Design review of an antibody Fv against ribosomal protein uL29

The target was large ribosomal subunit protein uL29 from Pseudomonadota.

Target sequence: MKASDLREKAVAELEQELVALRKEQFNLRMQMGSGQGVRPHLFNEARKNIARVKTVIAEKQQASKAS

Starting Fv, numbered sequentially along the heavy (H:) and light (L:) chains: VH: QVQLVQSGAEVKKPGSSVKVSCKASGGNFAEEFVMNSWVRQAPGQGLEWMGGIVPSNGTTNYAQKFQGRVTITADESTSTAYMELSSLRSEDTAVYYCARLTYENFFDVWGQGTTVTVSS VL: DIQMTQSPSSVSTSVGDRVTITCRASQDISDELAWYQQKPGKAPKLLIYDADSLKSGVPSRFSGSGSGTDFTLTISTLQPEDFATYYCQQVLSLPFTFGGGTKVDIK

Computed backbone of the complex, before any changes:
Amino acid sequence: MKASDLREKAVAELEQELVALRKEQFNLRMQMGSGQGVRPHLFNEARKNIARVKTVIAEKQQASKAS
Amino acid sequence: QVQLVQSGAEVKKPGSSVKVSCKASGGNFAEEFVMNSWVRQAPGQGLEWMGGIVPSNGTTNYAQKFQGRVTITADESTSTAYMELSSLRSEDTAVYYCARLTYENFFDVWGQGTTVTVSS
Amino acid sequence: DIQMTQSPSSVSTSVGDRVTITCRASQDISDELAWYQQKPGKAPKLLIYDADSLKSGVPSRFSGSGSGTDFTLTISTLQPEDFATYYCQQVLSLPFTFGGGTKVDIK
Repeated sequence: MKASDLREKAVAELEQELVALRKEQFNLRMQMGSGQGVRPHLFNEARKNIARVKTVIAEKQQASKAS
Repeated sequence: QVQLVQSGAEVKKPGSSVKVSCKASGGNFAEEFVMNSWVRQAPGQGLEWMGGIVPSNGTTNYAQKFQGRVTITADESTSTAYMELSSLRSEDTAVYYCARLTYENFFDVWGQGTTVTVSS
Repeated sequence: DIQMTQSPSSVSTSVGDRVTITCRASQDISDELAWYQQKPGKAPKLLIYDADSLKSGVPSRFSGSGSGTDFTLTISTLQPEDFATYYCQQVLSLPFTFGGGTKVDIK
């Protein structure tokens, strides 16, 4: 998931993507809590993508405050 | 608006069990909940997360302190979750809350609380 | 388990004062932190999520800050309805542990 691709999206779309990523991370978190096999690459990748989306949302919201 | 309505207060003897219900109204249980969680608060004490259930698939997770004594279930058709705590002791005297977890990992809707008193 | 240490445990203050409450996590939780207000006999009420995002309908005198291990809730100008107990909660990993609470009382 590239930041440049995210910057092309509206905040509403990015918020929907953030929900999807948090759902994925939550499902992985539940697997870890139940004692099932851990897939640390997938959990870390979801966390990184969440951070990227949040950063782009924050950038777009700061740009719109001048309006 | 989703609301959570819990069952009424209970007085129990040590060694018995209690089952508290948590009914969602004003919305779809499966669509509006990521997890139905249970949090308790002993008199004069702080908040303690006990465990939760994902209503859409029935997955549960329990805090280690309660593992083996707590069972959380959900009935999607009635939008009701249940928490059962067994082998009750006096230190289980508390207010028990149910709460909605959203995908942003916060508890935005809480039930009114159910007081459970464990005394001989 | 991630331990959440909240301070002070209580504060006596007056309407109009600025109140600052801190919360420290035993490990890095990024911004996965929520703040709650609880009045006696009532369920907790969500104020802040993601460490610094104000929940809709919460007055703007409430603000959150911090990342990693150190977090702060600030009430800029205390109002009469703000006398309550405040809790932080980490929501990074199960179990979702709470801080011990900070009681804000009238002086």

All structures and effects described here are predictions from a structural model, and none was measured.

The first variant was L:L92F, in CDR-L3, where leucine made a backbone hydrogen bond to the target's Arg29. Following this mutation, the complex was predicted to be about equally stable, and the starting design remained the baseline. L:Phe92 kept the bond, which needs no particular side chain, although L:Asp50 lost its salt bridge to the target's Lys54.

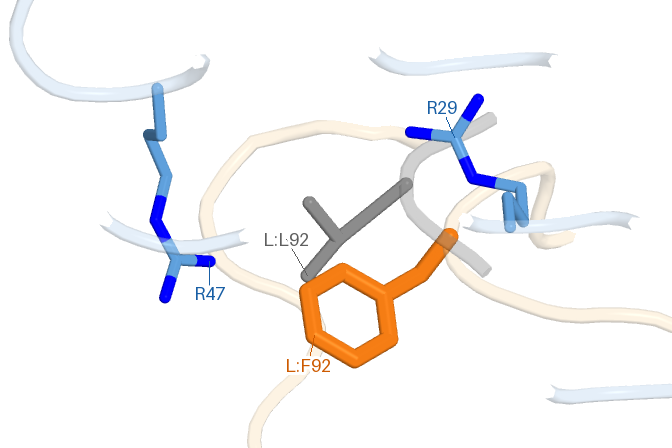
L:L92F near target Arg29 and Arg47, with the old side chain in gray, the new one in orange and target residues in blue. These views use one predicted model apiece and draw its polar contacts as dashes; the description keeps to bonds found in a majority of the models.

In H:F33H + L:S93L, the original H:Phe33 in CDR-H1 had no steady contact, and L:Ser93 in CDR-L3 only grazed Arg29. The model marked this as probably a far better binder, and it became the baseline. H:His33 packed against Lys23 and Phe26 and hydrogen-bonded to Asn27, while L:Leu93 packed on Phe43. L:Ser30 gained a hydrogen bond to Arg47, though H:Val34 and H:Leu101 stopped packing on Phe26. A polar ring and a larger nonpolar side chain plausibly suited these two helical patches, but their contributions could not be separated.

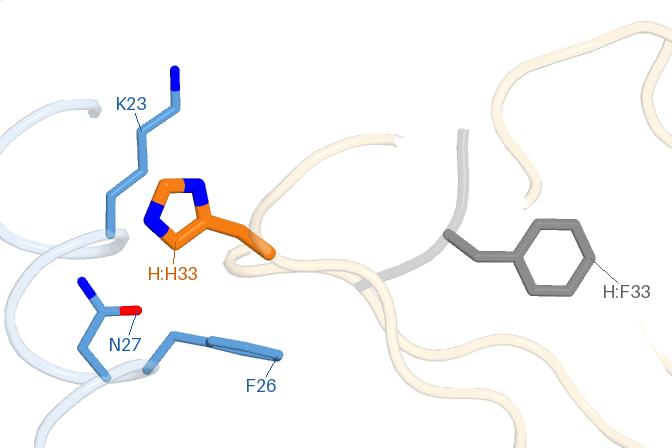
H:F33H with target Lys23, Phe26 and Asn27, the old binder laid onto the new pose.

H:N105W + L:L92H changed both CDR3 loops. H:Asn105 hydrogen-bonded to Arg29, and L:Leu92, besides its backbone bond, now packed on Phe43 and Arg47. The predicted verdict was greatly reduced binding, and the pair was dropped. The model could not place the complex with confidence. Tryptophan may have crowded Arg29, or histidine may have suited the Phe43 patch poorly.

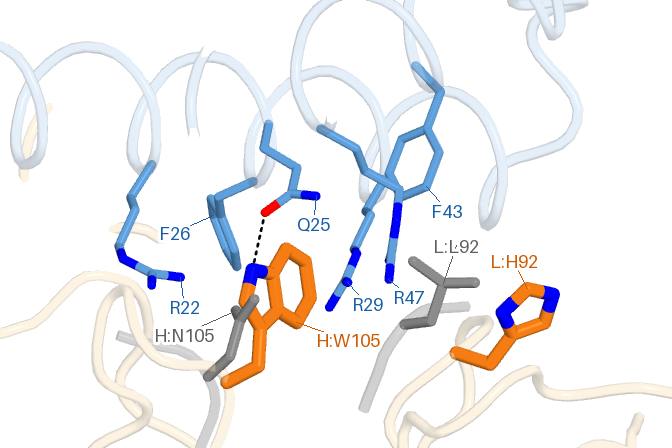
H:N105W + L:L92H with target Arg22, Gln25, Phe26, Arg29, Phe43 and Arg47.

H:L101I altered a CDR-H3 leucine that lay just within reach of Phe26. The computed binding call was a large loss, so leucine stayed. Isoleucine touched Phe26 just as lightly, but H:His33 lost its hold on Lys23, Phe26 and Asn27, while H:Val34 and H:Tyr103 settled against Phe26. Branching closer to the backbone may have reshaped the loop and shifted the heavy chain on the target.

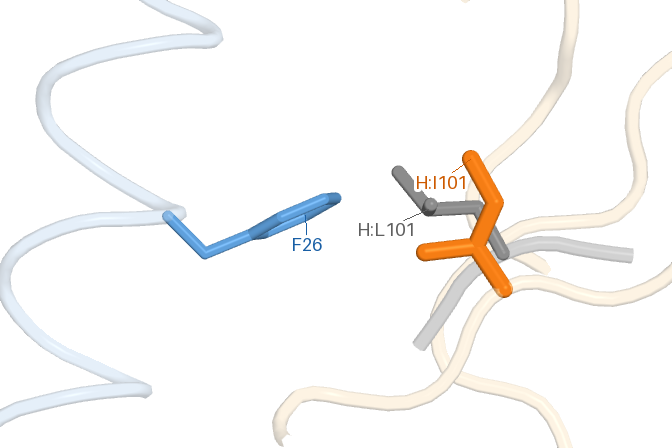
H:L101I beside target Phe26.

H:E104A + L:L93V shortened a CDR-H3 glutamate that brushed Arg22 and the leucine that packed on Phe43. With these mutations, the modelled complex was much less stable, and neither was kept. H:Ala104 still brushed Arg22, but L:Val93 left Phe43 and only skimmed Arg29 and Met32. L:Leu92 also stopped packing on Arg47. Valine was probably too short for Phe43, although removing a negative charge near Arg22 could also have mattered.

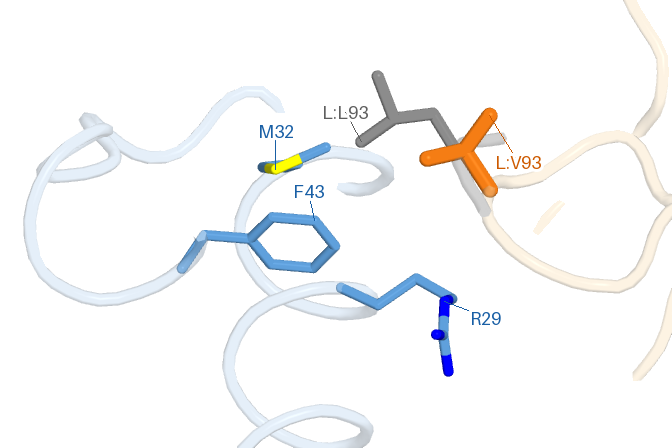
L:L93V with target Arg29, Met32 and Phe43.

H:Y103L + L:L92W replaced the CDR-H3 tyrosine lying across Val19, Arg22 and Lys23, together with the leucine contacting Arg29, Phe43 and Arg47. This was predicted to be a worse binder and was set aside. L:Trp92 preserved the leucine's contacts, whereas H:Leu103 exchanged Val19 for Phe26, and H:Met35 lost Phe26. An aromatic ring at H:103 may cover that stretch of helix better, but a cost from the tryptophan could not be excluded.

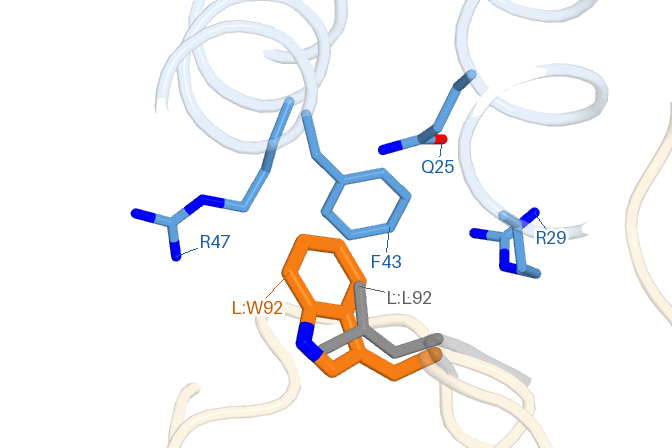
L:L92W with target Gln25, Arg29, Phe43 and Arg47.

H:L101R returned to the CDR-H3 leucine at the edge of Phe26. The model's verdict was sharply reduced binding, and the baseline stood. No reliable pose emerged. A long, positive side chain probably fitted badly near Phe26 and Arg29. Together with the isoleucine result, this suggested that H:Leu101 mattered more for shape than its light contact implied.

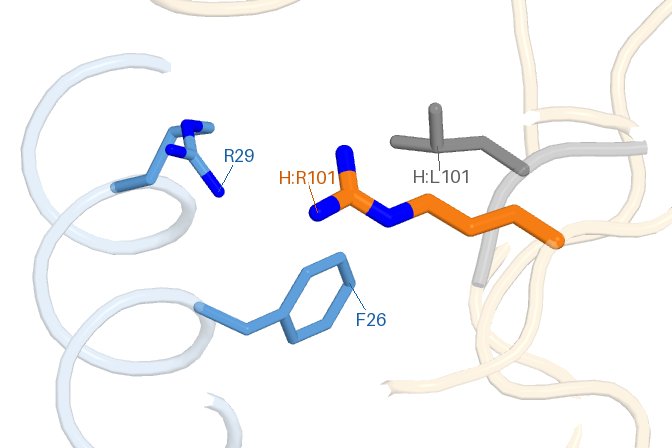
H:L101R with target Phe26 and Arg29.

H:N105E put a longer, acidic side chain in place of the CDR-H3 asparagine bonded to Arg29. The predicted binding call was a large loss, and asparagine was retained. Glutamate found no lasting partner despite its complementary charge. H:His33 also lost its contacts, and H:Val34 and H:Leu101 returned to Phe26, as in the starting design. The extra length may have been incompatible with the baseline's pose.

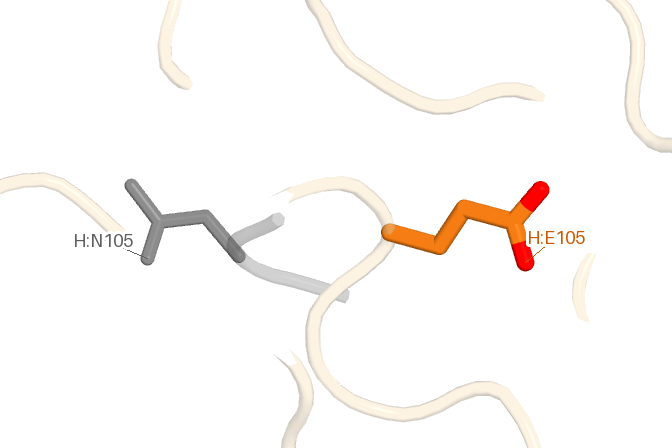
H:N105E, with the old binder laid onto the new pose and no target residue close enough to draw.

H:H33M removed the CDR-H1 ring that packed on Lys23 and Phe26 and bonded to Asn27. Following this mutation, the complex was predicted to be far less stable, so histidine stayed. Methionine made no steady contact, H:Tyr103 slipped off Val19, and L:Leu92 lost Arg47. Like the original phenylalanine, methionine lacks a good hydrogen-bonding group for Asn27, which may explain why neither settled here.

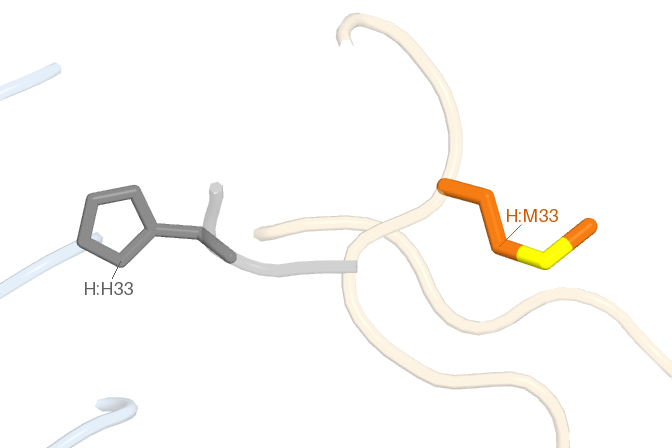
H:H33M, with the old binder laid onto the new pose and no target residue near enough to show.

L:E32Y changed a CDR-L1 glutamate that had formed a salt bridge with Arg22 in the starting design but only grazed Gln25 in the baseline. It was modelled as probably a better binder and became the new baseline. L:Tyr32 hydrogen-bonded to Gln25 and packed against both Gln25 and Arg47. Its ring and hydroxyl apparently made use of space where the glutamate had been doing little.

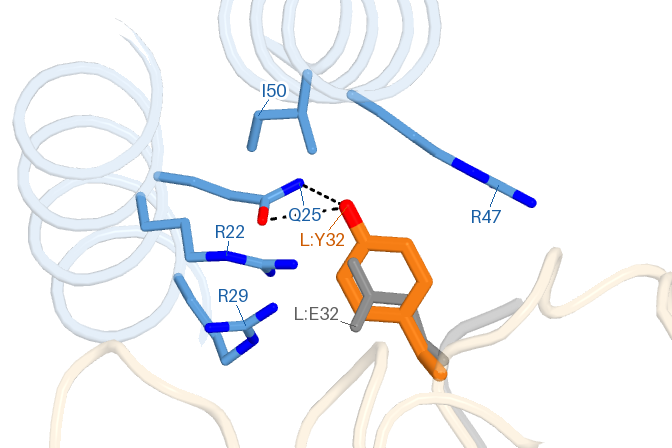
L:E32Y with target Arg22, Gln25, Arg29, Arg47 and Ile50.

H:E32P + H:Y103F combined a CDR-H1 position that had no steady contact with the tyrosine on Val19, Arg22 and Lys23. The predicted verdict was essentially unchanged binding, and the pair was not adopted. H:Pro32 likewise stayed clear of the target, and H:Phe103 packed on the same residues as tyrosine. The ring therefore seemed to matter more than the hydroxyl.

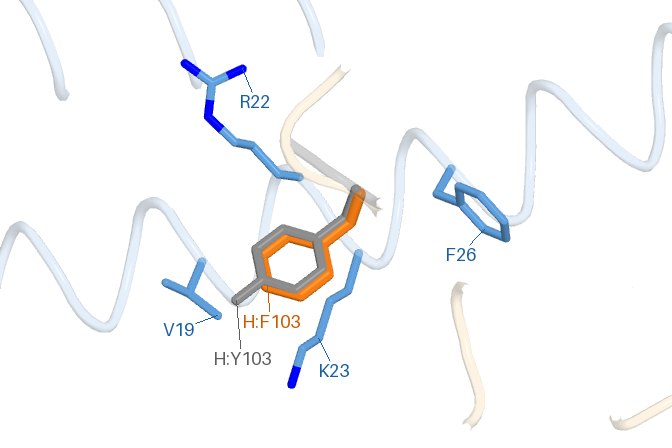
H:Y103F with target Val19, Arg22, Lys23 and Phe26.

L:S30D put an acid in place of the CDR-L1 serine that hydrogen-bonded to Arg47. The computed binding call was no real change, so serine remained. Aspartate packed on Arg47 and formed a salt bridge with it, but L:Tyr32 lost its packing on that arginine. One interaction may simply have been traded for another, particularly as L:Asp28 already offered Arg47 a negative charge.

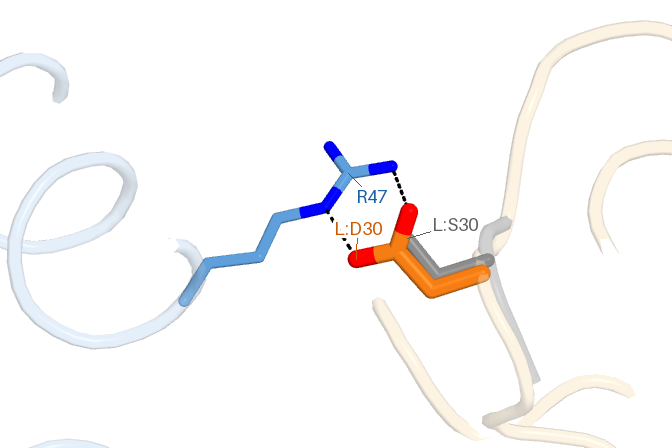
L:S30D beside target Arg47.

H:T102V + H:N105D, both in CDR-H3, replaced a threonine in glancing contact with Phe26 and the asparagine bonded to Arg29. After these mutations, the modelled complex was less stable, and both were discarded. H:Val102 had no steady contact, while H:Asp105 formed salt bridges with Arg22 and Arg29, and H:Leu101 packed on Phe26. These contacts did not explain the loss. Stripping water from the new charge may have been costly, or the threonine hydroxyl may have supported the loop.

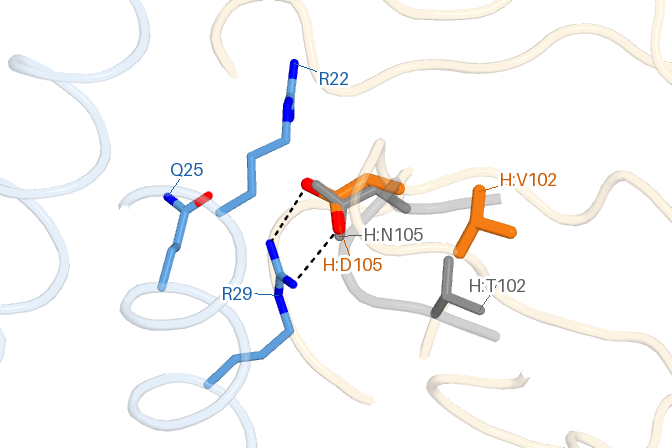
H:T102V + H:N105D with target Arg22, Gln25 and Arg29.

H:H33Q + H:Y103K replaced the histidine on Lys23, Phe26 and Asn27 and the tyrosine on Val19, Arg22 and Lys23. The prediction was that this probably bound worse, and it was not carried forward. H:Gln33 reproduced the histidine's contacts, including the hydrogen bond. H:Lys103 lost Val19 and placed a positive charge against Arg22 and Lys23. That made lysine the likelier cause, although glutamine was never tested alone.

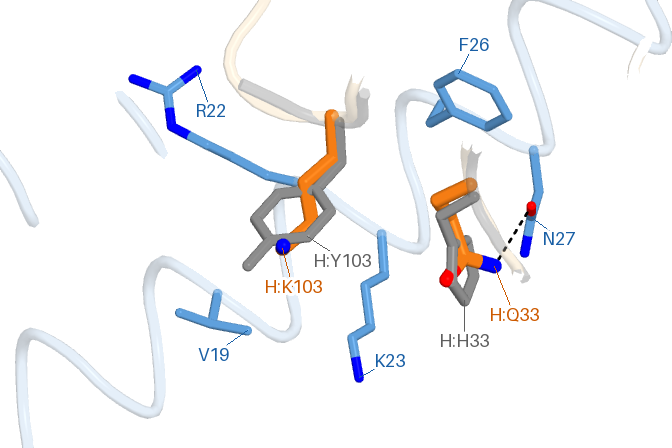
H:H33Q + H:Y103K with target Val19, Arg22, Lys23, Phe26 and Asn27.

H:H33Y + L:Y32E changed the same histidine and reverted the light-chain tyrosine that engaged Gln25 and Arg47. The computed verdict was reduced binding, leaving the baseline in place. H:Tyr33 packed on Lys23, Phe26 and Asn27 but made no hydrogen bond. L:Glu32 formed a salt bridge with Arg22 in place of the tyrosine's contacts, and L:Asp28 lost its backbone bond to Arg47. Undoing the earlier gain could have accounted for the result, so the effect of H:Tyr33 remained uncertain.

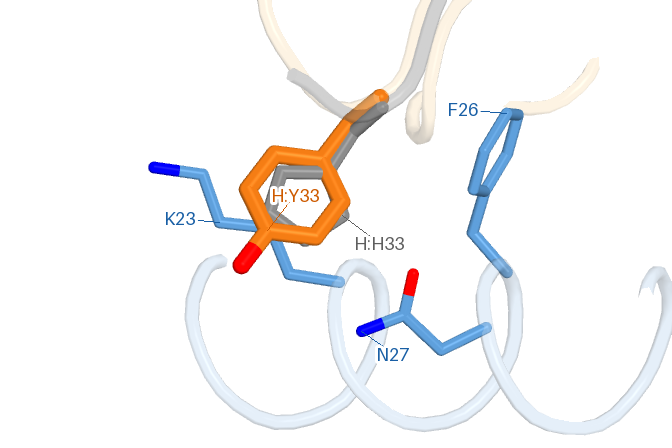
H:H33Y with target Lys23, Phe26 and Asn27.

H:V34I enlarged a CDR-H1 valine that made only marginal contact with Phe26. The predicted binding call was no appreciable change, and valine was kept. Isoleucine remained just as marginal, so the added carbon apparently found nothing useful to pack against.

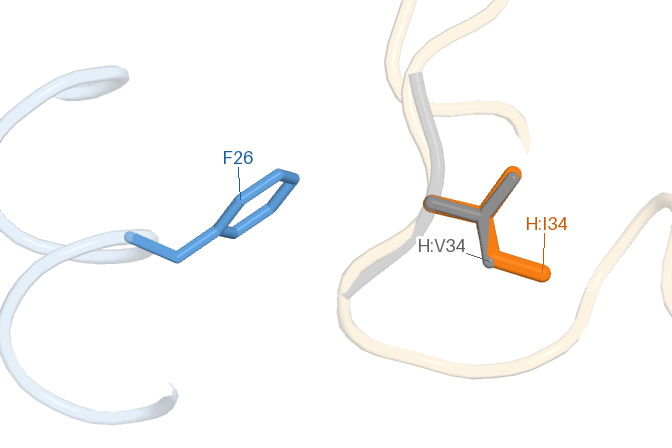
H:V34I beside target Phe26.

H:Y103F, this time alone, removed the hydroxyl from the CDR-H3 ring on Val19, Arg22 and Lys23. Following the mutation, the complex was predicted to be about as stable, and tyrosine stayed. Phenylalanine held those contacts and also reached Phe26, supporting the inference that the hydroxyl was dispensable.

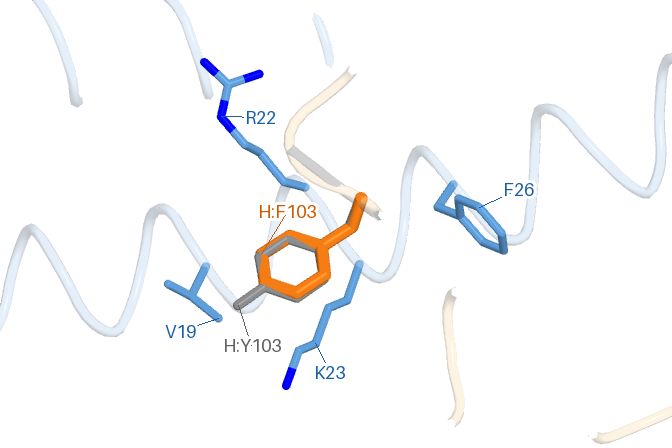
H:Y103F with target Val19, Arg22, Lys23 and Phe26.

L:D28N + L:D50Y removed two acids. L:Asp28 in CDR-L1 made a salt bridge and a backbone hydrogen bond with Arg47, and L:Asp50 in CDR-L2 formed salt bridges with Arg22 and Lys54. The model rated this as probably a far worse binder, and it was dropped. L:Asn28 had no steady contact, L:Tyr50 merely packed on Arg22, and H:Met35 and H:Val54 lost Phe26. Poorer charge pairing with this basic surface was the likely cause, though the loss could not be assigned to either mutation.

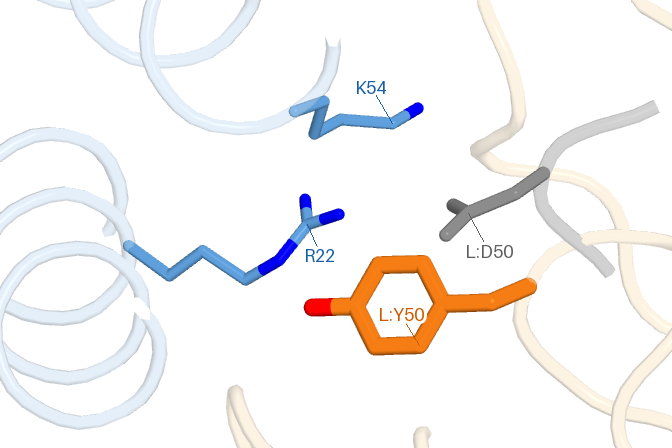
L:D50Y with target Arg22 and Lys54.

The best design overall carried H:F33H + L:S93L + L:E32Y. It had a confidently modelled interface and was predicted to bind far better than the starting Fv.

Final sequence: VH: QVQLVQSGAEVKKPGSSVKVSCKASGGNFAEEHVMNSWVRQAPGQGLEWMGGIVPSNGTTNYAQKFQGRVTITADESTSTAYMELSSLRSEDTAVYYCARLTYENFFDVWGQGTTVTVSS VL: DIQMTQSPSSVSTSVGDRVTITCRASQDISDYLAWYQQKPGKAPKLLIYDADSLKSGVPSRFSGSGSGTDFTLTISTLQPEDFATYYCQQVLLLPFTFGGGTKVDIK

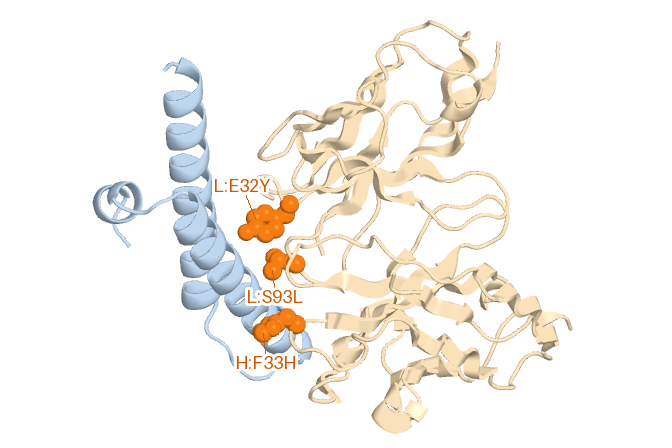
The whole final complex, with the target in pale blue, the binder in pale orange and side chains that differ from the start as orange spheres.

The predictions favor a binder that covers this target's nonpolar helical patches and meets the surrounding basic residues with well-placed polar groups. On the heavy chain, that means H:Met35 and H:Val54 against Phe26 and Met30, and an aromatic ring at H:103, tyrosine or phenylalanine, across Val19, Arg22 and Lys23. H:33 appears to need a side chain that both packs and hydrogen-bonds to Asn27, with histidine the best supported. The short, neutral H:Asn105 is favored at Arg29, and H:Asn61 bonds to the target backbone at Met30 and Ser34.

On the light chain, the predictions favor leucines at L:92 and L:93 for Phe43 and tyrosine at L:32 for Gln25 and Arg47. Arg29 is held by backbone bonds from L:Val91 and L:Leu92 and by packing from L:Leu94 and L:Phe96. Aspartates at L:28, L:31 and L:50 supply the charge pairing with Arg47, Lys54 and Arg22.

The predictions argue against removing the L:28 and L:50 acids together, placing methionine at H:33, lengthening H:105 or replacing H:Leu101, despite its slight contact. Less certainly, because other mutations accompanied them, they disfavor a shorter side chain at L:93 and a nonaromatic or positive one at H:103. Adding acids gave no predicted gain in any variant tried, even where new salt bridges formed.